# An antibody Fv against a streptococcal cytoplasmic protein

The surface this binder covers, on a cytoplasmic protein from Streptococcus, is built from helices and a connecting loop. It mixes exposed hydrophobic side chains with acidic ones. The binder is an antibody Fv, and its residues are labelled heavy or light and numbered sequentially along each chain. Every structure and effect described here is predicted, and none is measured.

Target: MIMNKFQAFKETLSAESLKAVYDETRLEVASDEREGTEAFSVALATQMAINLIEKYHDWLNDNSK

Starting binder: VH: QVQLKESGPGLVAPSQSLSITCTVSGFSVAINGVNWVRQPPEKGLEWLGMIIVLDLTTYNSALKSRLSITKDNSKSQVFLKMNSLQTDDTARYYCAMPYRRRGLTYWGQGTLVTVSA VL: NIMMTQSPSSLAVSAGEKVTMSCKSSQSFPDDKLWNKLIAWYQQKPGQSPKLLIYWASNRASGVPDRFTGSGSGTDFTLTINSVQTEDLAVYYCHQSYGRQTFGGGTKLEIK

Co-folded model of the target and the binder:
Amino acid sequence: MIMNKFQAFKETLSAESLKAVYDETRLEVASDEREGTEAFSVALATQMAINLIEKYHDWLNDNSK
Amino acid sequence: QVQLKESGPGLVAPSQSLSITCTVSGFSVAINGVNWVRQPPEKGLEWLGMIIVLDLTTYNSALKSRLSITKDNSKSQVFLKMNSLQTDDTARYYCAMPYRRRGLTYWGQGTLVTVSA
Amino acid sequence: NIMMTQSPSSLAVSAGEKVTMSCKSSQSFPDDKLWNKLIAWYQQKPGQSPKLLIYWASNRASGVPDRFTGSGSGTDFTLTINSVQTEDLAVYYCHQSYGRQTFGGGTKLEIK
Repeated sequence: MIMNKFQAFKETLSAESLKAVYDETRLEVASDEREGTEAFSVALATQMAINLIEKYHDWLNDNSK
Repeated sequence: QVQLKESGPGLVAPSQSLSITCTVSGFSVAINGVNWVRQPPEKGLEWLGMIIVLDLTTYNSALKSRLSITKDNSKSQVFLKMNSLQTDDTARYYCAMPYRRRGLTYWGQGTLVTVSA
Repeated sequence: NIMMTQSPSSLAVSAGEKVTMSCKSSQSFPDDKLWNKLIAWYQQKPGQSPKLLIYWASNRASGVPDRFTGSGSGTDFTLTINSVQTEDLAVYYCHQSYGRQTFGGGTKLEIK
């Protein structure tokens, strides 16, 4: 039985791994003057979504054999 | 192929403004950050700033008051503006882009800007 | 801003010798296995644009010969060239990209 690949990827995520992605993303978009603003929050969320999609893409390549 | 090319004025008088265009092909400027870096003659690299998703900008703190970075995603162009030029702003100006947070992977050839009366 | 201090500022060696150069940051970076270190090294040959050599402190960029090795953590980072070739004549820069990015002052490598 073939597990749904997206479901299998989601099962690799944890609170700790998501926090790590968030912390790395926050450093990528860091702006001392803009933290806490809506503009910063939207950019951070957008970049985190991109970073997670990239992780899923990489996981797919590693698990496609 | 990812290619970056800077286009600028060459010679600028003191107190004037500098405008440089980075034209990018083979890589999206909408979702990948674009960085500006300059290098005065026989000196090191100085990061000027970047523009990332949704036009969020971050600037070198020492130069922030004189810098503006904008972009036009539909033309795949990023613009650097620097005000109040002085002779020590003479440098080669580069645009550069990271691939997946792996440092600045793609660089243009740079454009020389000379600030002279 | 995070200062990146490189040493030495220049050195000259014979081809085939091992070279090590240092980059020290003014602040410690996270050394957690869950994080990529946003530390990079660049090579700039005379008349050329900088070229990425090492990313994430220790990963070689595509096409970079294995004689180039990056290492380090915390505040101390090194670039090592294990058998210098004549084409390695360049200035080498370290770089941190945690928010407001900074380059080190560079290390100029000359071949005797």

Each mutant is made from, and compared with, the parent sequence, meaning the best design so far.

## 1. Heavy I52->P

In simulations, heavy I52->P is predicted to bind far less favorably than the parent sequence. The isoleucine, in CDR-H2, rests against target V29, whereas the mutant cannot be placed reliably. Proline probably gives up that contact and constrains the loop backbone.

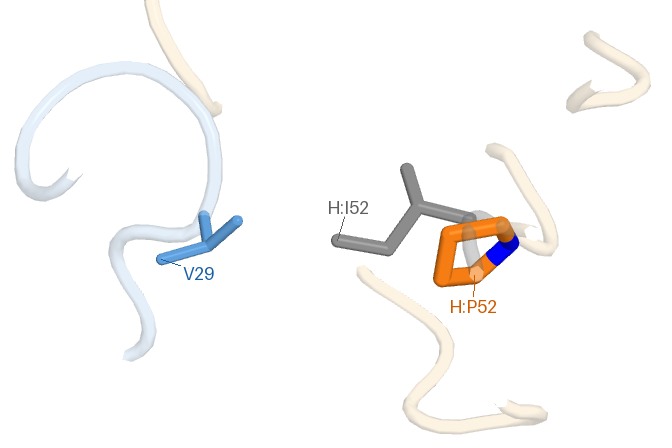
Heavy I52->P beside target V29, with the old side chain gray, the new one orange and target residues blue. These views use one predicted model apiece and draw its polar contacts as dashes; a bond that most other predictions lack is treated as absent in the text.

## 2. Heavy T58->Y

With heavy T58->Y, predicted association is disfavored relative to the parent sequence. The threonine hydrogen-bonds to the backbone of target A30. The mutant's binding geometry is uncertain, so we cannot tell how the larger ring sits in this setting.

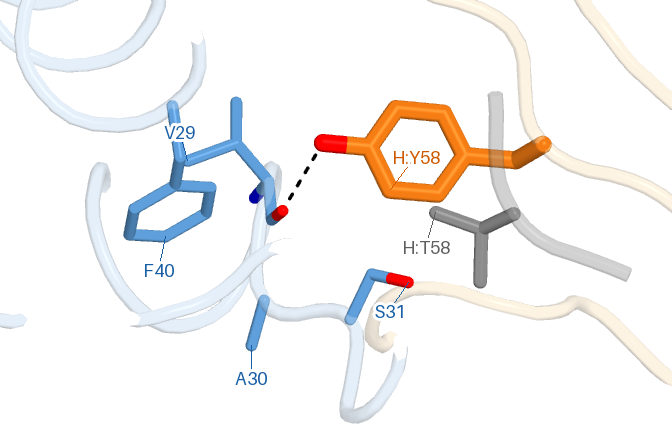
Heavy T58->Y near target V29, A30, S31 and F40.

## 3. Heavy I31->S + heavy I52->E

Heavy I31->S + heavy I52->E is predicted to reduce affinity sharply. Heavy I31 and I52 cover target I50 and V29 respectively, and no dependable complex emerges once both are replaced. Polar groups probably suit these hydrophobic partners poorly, though the two effects cannot be separated.

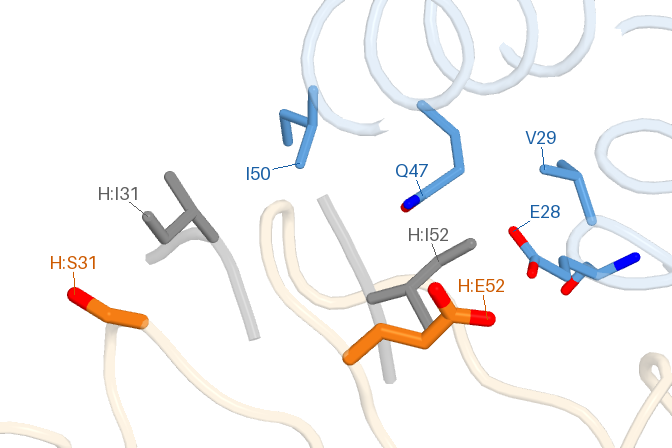
Heavy I31->S + heavy I52->E with target E28, V29, Q47 and I50.

## 4. Heavy V53->D

Modeling suggests that heavy V53->D greatly loosens binding. The valine lies against target T46, on a helix, and the mutant has no clear placement. Burying a carboxylate there would likely cost hydration without a compensating charge.

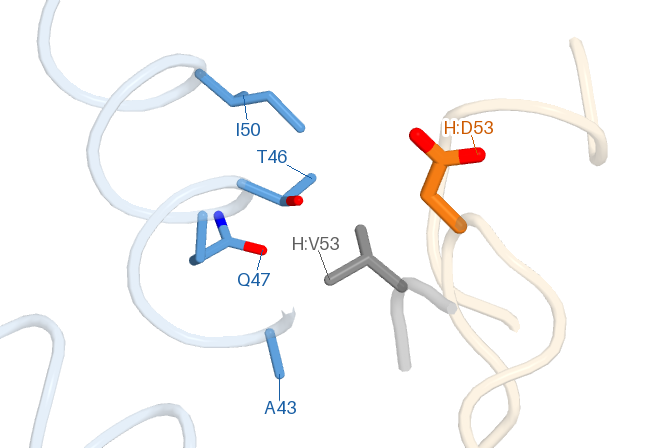
Heavy V53->D facing target A43, T46, Q47 and I50.

## 5. Heavy T57->S

Heavy T57->S leaves predicted affinity about unchanged, so the parent sequence stays. Threonine grazes target R34, and serine grazes target D32. Elsewhere, heavy L54, heavy L56 and light P30 pick up target A43, F40 and L27 respectively, with no evident benefit.

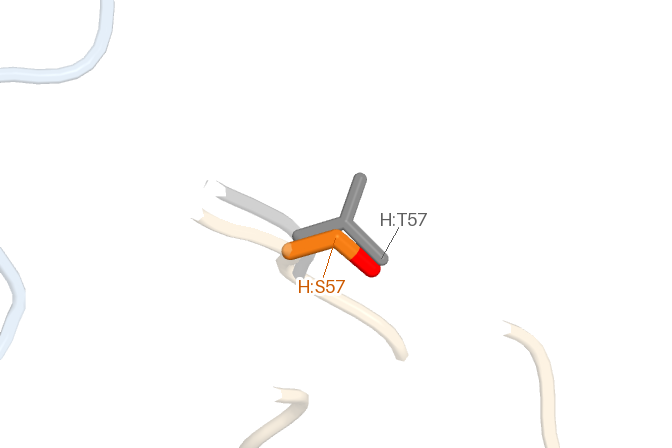
Heavy T57->S, with no target residue near enough to draw.

## 6. Heavy L54->M + heavy L56->E

In simulations, heavy L54->M + heavy L56->E is computed to bind about as favorably as the parent sequence, and it is not kept. Methionine extends the contact with target V42 to A43 and T46. Heavy L56 lies against target V29, R34 and A43; glutamate loses V29, retains A43 and forms a salt bridge with R34. Gains and losses may cancel.

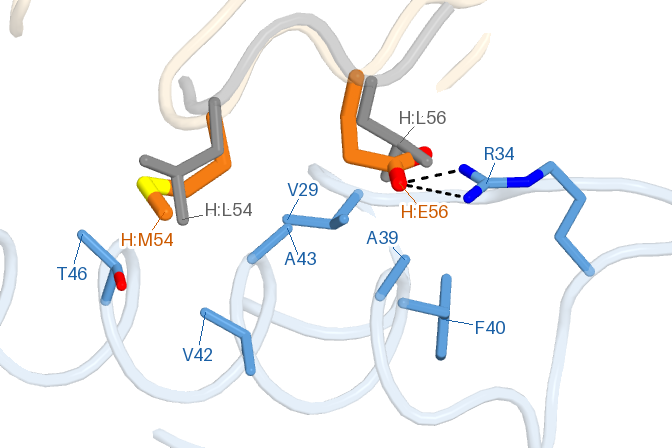
Heavy L54->M + heavy L56->E among target V29, R34, V42, A43 and T46.

## 7. Heavy R101->F

With heavy R101->F, predicted association is favored, and this mutant becomes the parent sequence. The arginine, in CDR-H3, forms salt bridges with target E24, E28 and E54 and a hydrogen bond with target N51. Phenylalanine instead lies against target E24, L27 and E28.

The binder also shifts. Light L34 meets target D23 and L27, and light K37 pairs with target E24, while the hydrogen bonds from heavy T58 to target A30 and from light G99 to target L27 disappear. Covering the exposed leucine plausibly outweighs the salt bridges, which must compete with water.

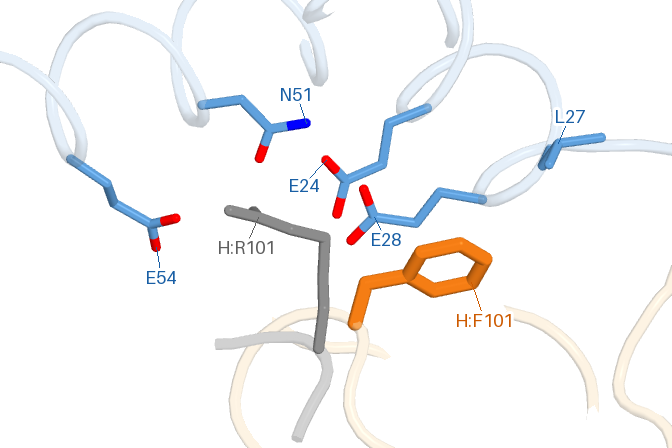
Heavy R101->F with target E24, L27, E28, N51 and E54.

## 8. Heavy T58->I

Heavy T58->I is computed to be a strongly affinity-reducing change. The threonine now only brushes target A30 and S31, yet the mutant yields no trustworthy complex. Isoleucine cannot hydrogen-bond through its side chain, but such faint contacts do not explain so large a loss.

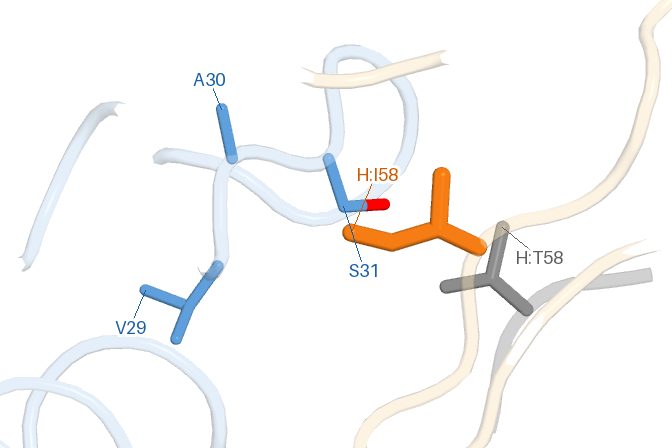
Heavy T58->I beside target V29, A30 and S31.

## 9. Heavy L56->F + light L34->Y

Modeling suggests that heavy L56->F + light L34->Y loosens binding greatly. Heavy L56 skims target V29, F40 and A43, while light L34 sits against target D23 and L27. The mutant's placement is unresolved, and either ring, or both, may be too bulky.

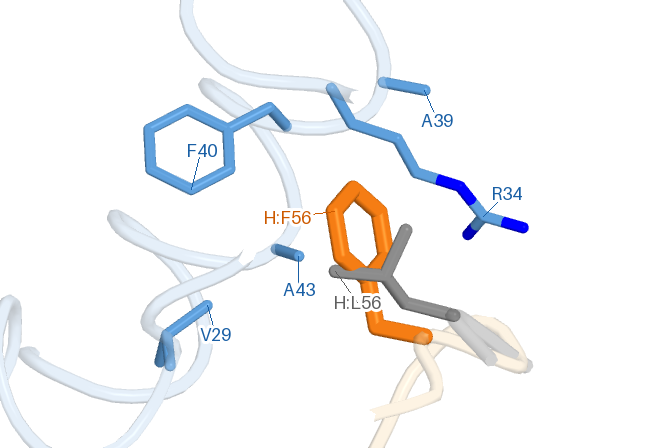
Heavy L56->F near target V29, R34, F40 and A43.

## 10. Heavy L54->F + heavy R100->K

Heavy L54->F + heavy R100->K lowers predicted affinity. Phenylalanine adds target A43 and T46 to the V42 contact, and lysine preserves both the contact with target E54 and the salt bridge to D58. Heavy L56 and T57 also gain contacts with target A39 and R34 respectively. None of this explains the loss: more contacts need not mean a better design.

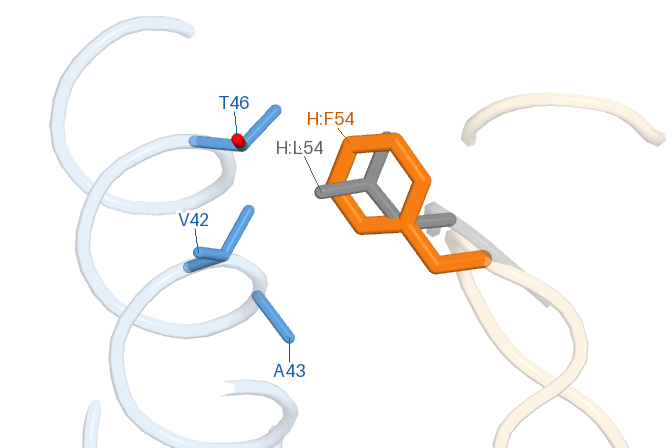
Heavy L54->F with target V42, A43 and T46.

## 11. Heavy T58->Y + heavy T105->S

In simulations, heavy T58->Y + heavy T105->S is predicted to bind more favorably, and both mutations join the parent sequence. Where threonine only brushes the target loop, tyrosine lies on target A30 and hydrogen-bonds to its backbone. Heavy 105 makes no lasting target contact as either residue.

Heavy L56 gains target F40, the heavy T57 backbone bonds to target R34, and light Y98 bonds to the target S31 backbone, while heavy F101 leaves target E24. The same tyrosine fares worse in mutant 2, so its value seems to depend on context, perhaps the shift that accompanies heavy F101. The serine may also contribute.

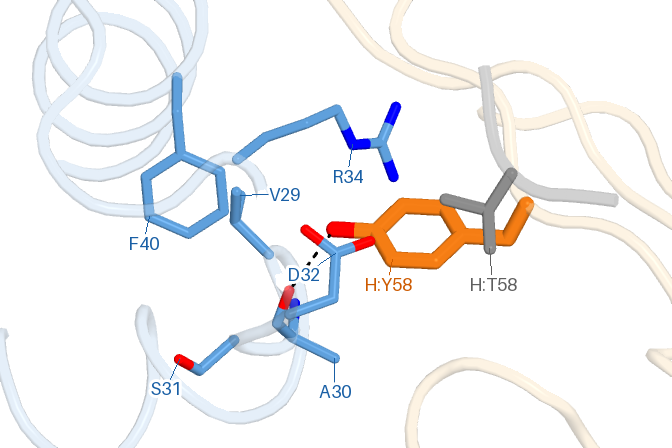
Heavy T58->Y among target V29, A30, S31 and R34.

## 12. Heavy L56->Y + heavy R100->D

With heavy L56->Y + heavy R100->D, predicted association is strongly disfavored. The leucine contacts target R34 and F40, and the arginine pairs with target D58. No reliable arrangement is found for the mutant. Aspartate may repel that acidic partner, and tyrosine may crowd its neighbors.

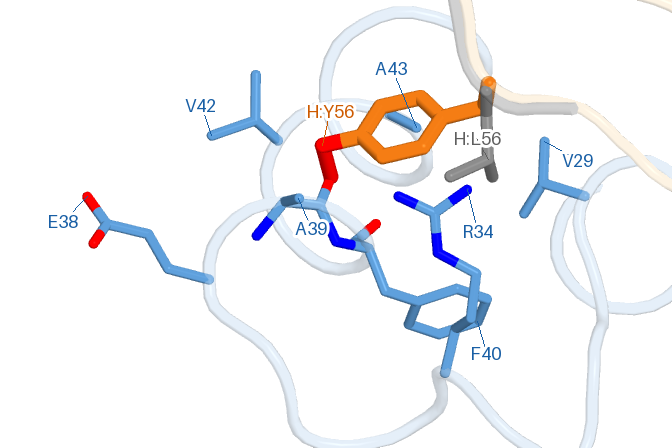
Heavy L56->Y near target V29, R34, F40 and A43.

## 13. Heavy T57->E

Heavy T57->E is predicted to be roughly affinity-neutral and is not carried forward. Both residues hydrogen-bond to target R34 through their backbone, which probably explains why the side chain matters little. Heavy L54 gains target A43 to no apparent effect.

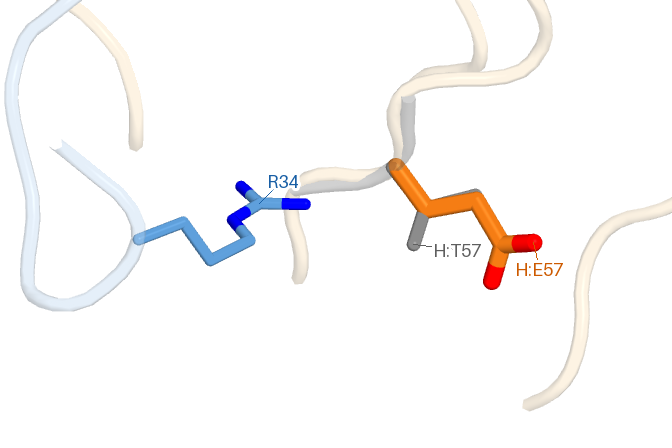
Heavy T57->E beside target R34.

## 14. Heavy L54->F + light Y98->W

Modeling suggests much looser binding for heavy L54->F + light Y98->W. Heavy L54 touches target V42, while light Y98 covers target L27 and A30 and bonds to the S31 backbone. The mutant's geometry is uncertain. Tryptophan is larger and lacks the hydroxyl, but either mutation could be responsible.

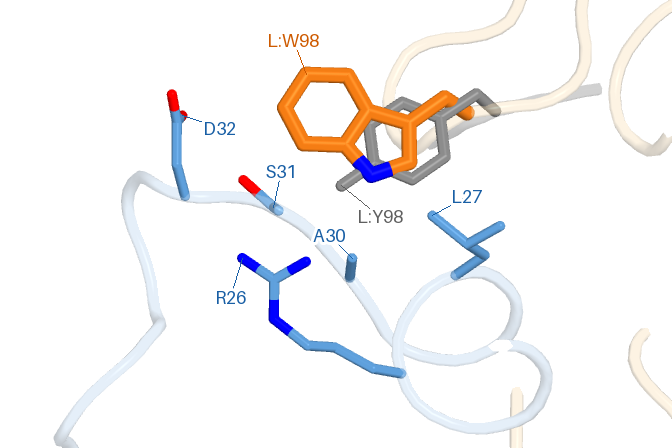
Light Y98->W with target R26, L27, A30 and S31.

## 15. Heavy Y58->F + light Y98->W

Heavy Y58->F + light Y98->W sharply lowers predicted affinity. Phenylalanine still rests on target A30, and tryptophan meets target L27 and S31, but both hydrogen bonds to the loop backbone vanish. Light F29 also loses target L27. This suggests that the tyrosine hydroxyls matter, although neither is tested alone.

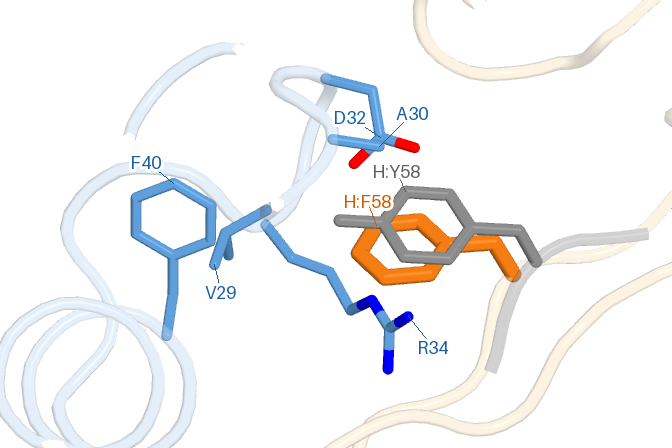
Heavy Y58->F near target V29, A30, D32 and R34.

## 16. Light R100->Q

In simulations, light R100->Q is predicted to bind about as favorably as the parent sequence, which is retained. This arginine pairs with target D32 in the starting design but now only skims D32 and E33. Glutamine makes no persistent contact, and there is apparently little to lose.

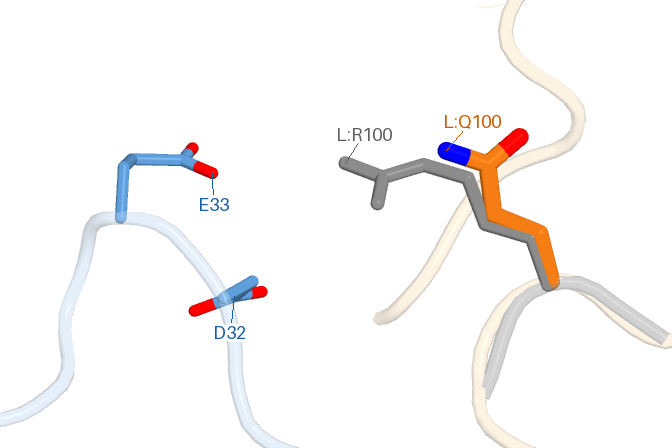
Light R100->Q with target D32 and E33.

## 17. Light L38->D

With light L38->D, predicted association is heavily disfavored. The leucine, in CDR-L1, helps enclose target L27, and the mutant cannot be positioned with confidence. A charge probably disrupts this hydrophobic cluster.

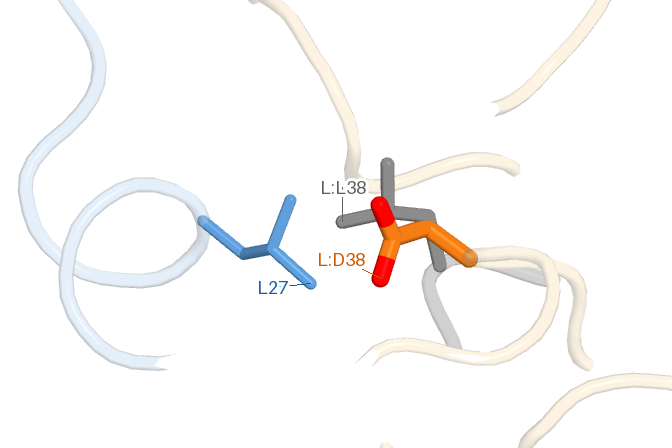
Light L38->D near target L27, with the mutant overlaid on the parent's pose.

## 18. Heavy F101->R

Heavy F101->R is predicted to reduce affinity greatly. The phenylalanine lies against target L27 and E28, and restoring arginine leaves no convincing complex. As in mutant 7, a nonpolar ring seems to suit this site better than a positive charge, despite the nearby acids.

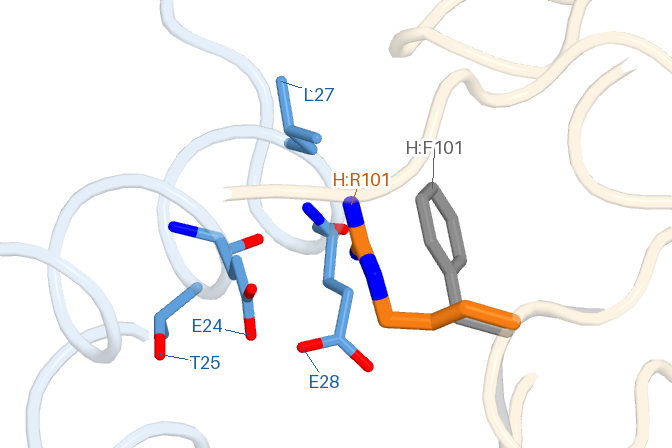
Heavy F101->R, overlaid on the parent's pose, with target E24, T25, L27 and E28.

## The resulting design and what the target wants

The best design is mutant 11, which carries heavy T58->Y + heavy R101->F + heavy T105->S. It is predicted to bind far more favorably than the start, and its interface is modeled with confidence.

Final binder: VH: QVQLKESGPGLVAPSQSLSITCTVSGFSVAINGVNWVRQPPEKGLEWLGMIIVLDLTYYNSALKSRLSITKDNSKSQVFLKMNSLQTDDTARYYCAMPYRFRGLSYWGQGTLVTVSA VL: NIMMTQSPSSLAVSAGEKVTMSCKSSQSFPDDKLWNKLIAWYQQKPGQSPKLLIYWASNRASGVPDRFTGSGSGTDFTLTINSVQTEDLAVYYCHQSYGRQTFGGGTKLEIK

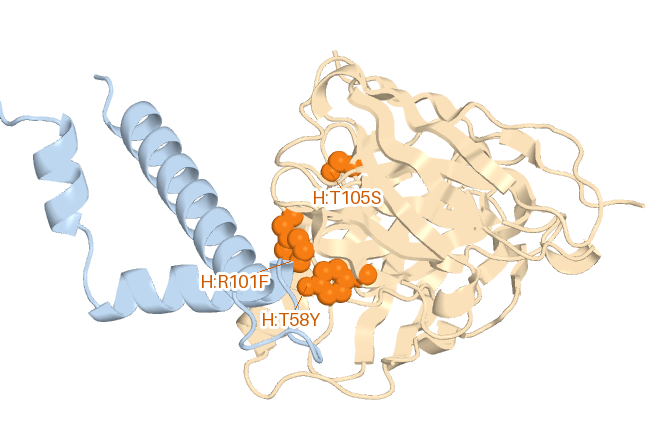
The whole final complex, with the target pale blue, the binder pale orange and side chains that differ from the start as orange spheres.

The predictions favor a largely nonpolar enclosure for target L27, built from heavy F101 and light F29, L34, L38 and Y98. They also favor aliphatic side chains at heavy 31, 52 and 53, against target I50, V29 and T46. In this setting, tyrosines at heavy 58 and light 98 suit the target loop, combining ring contact with hydrogen bonds to the backbone of A30 and S31.

Modeled salt bridges join heavy R100 to target D58, heavy K64 to target E33 and light K37 to target E24, though none is tested alone. Heavy 57 and light 100 tolerate the substitutions tried, and heavy 54 and 56 accept methionine and glutamate together.

The predictions argue against aspartate at heavy 53 or light 38, proline at heavy 52, isoleucine at heavy 58 and arginine at heavy 101. Aromatic rings at heavy 54 or 56, acids at heavy 52 or 100, and tryptophan at light 98 also look unfavorable, although that evidence comes only from paired mutations.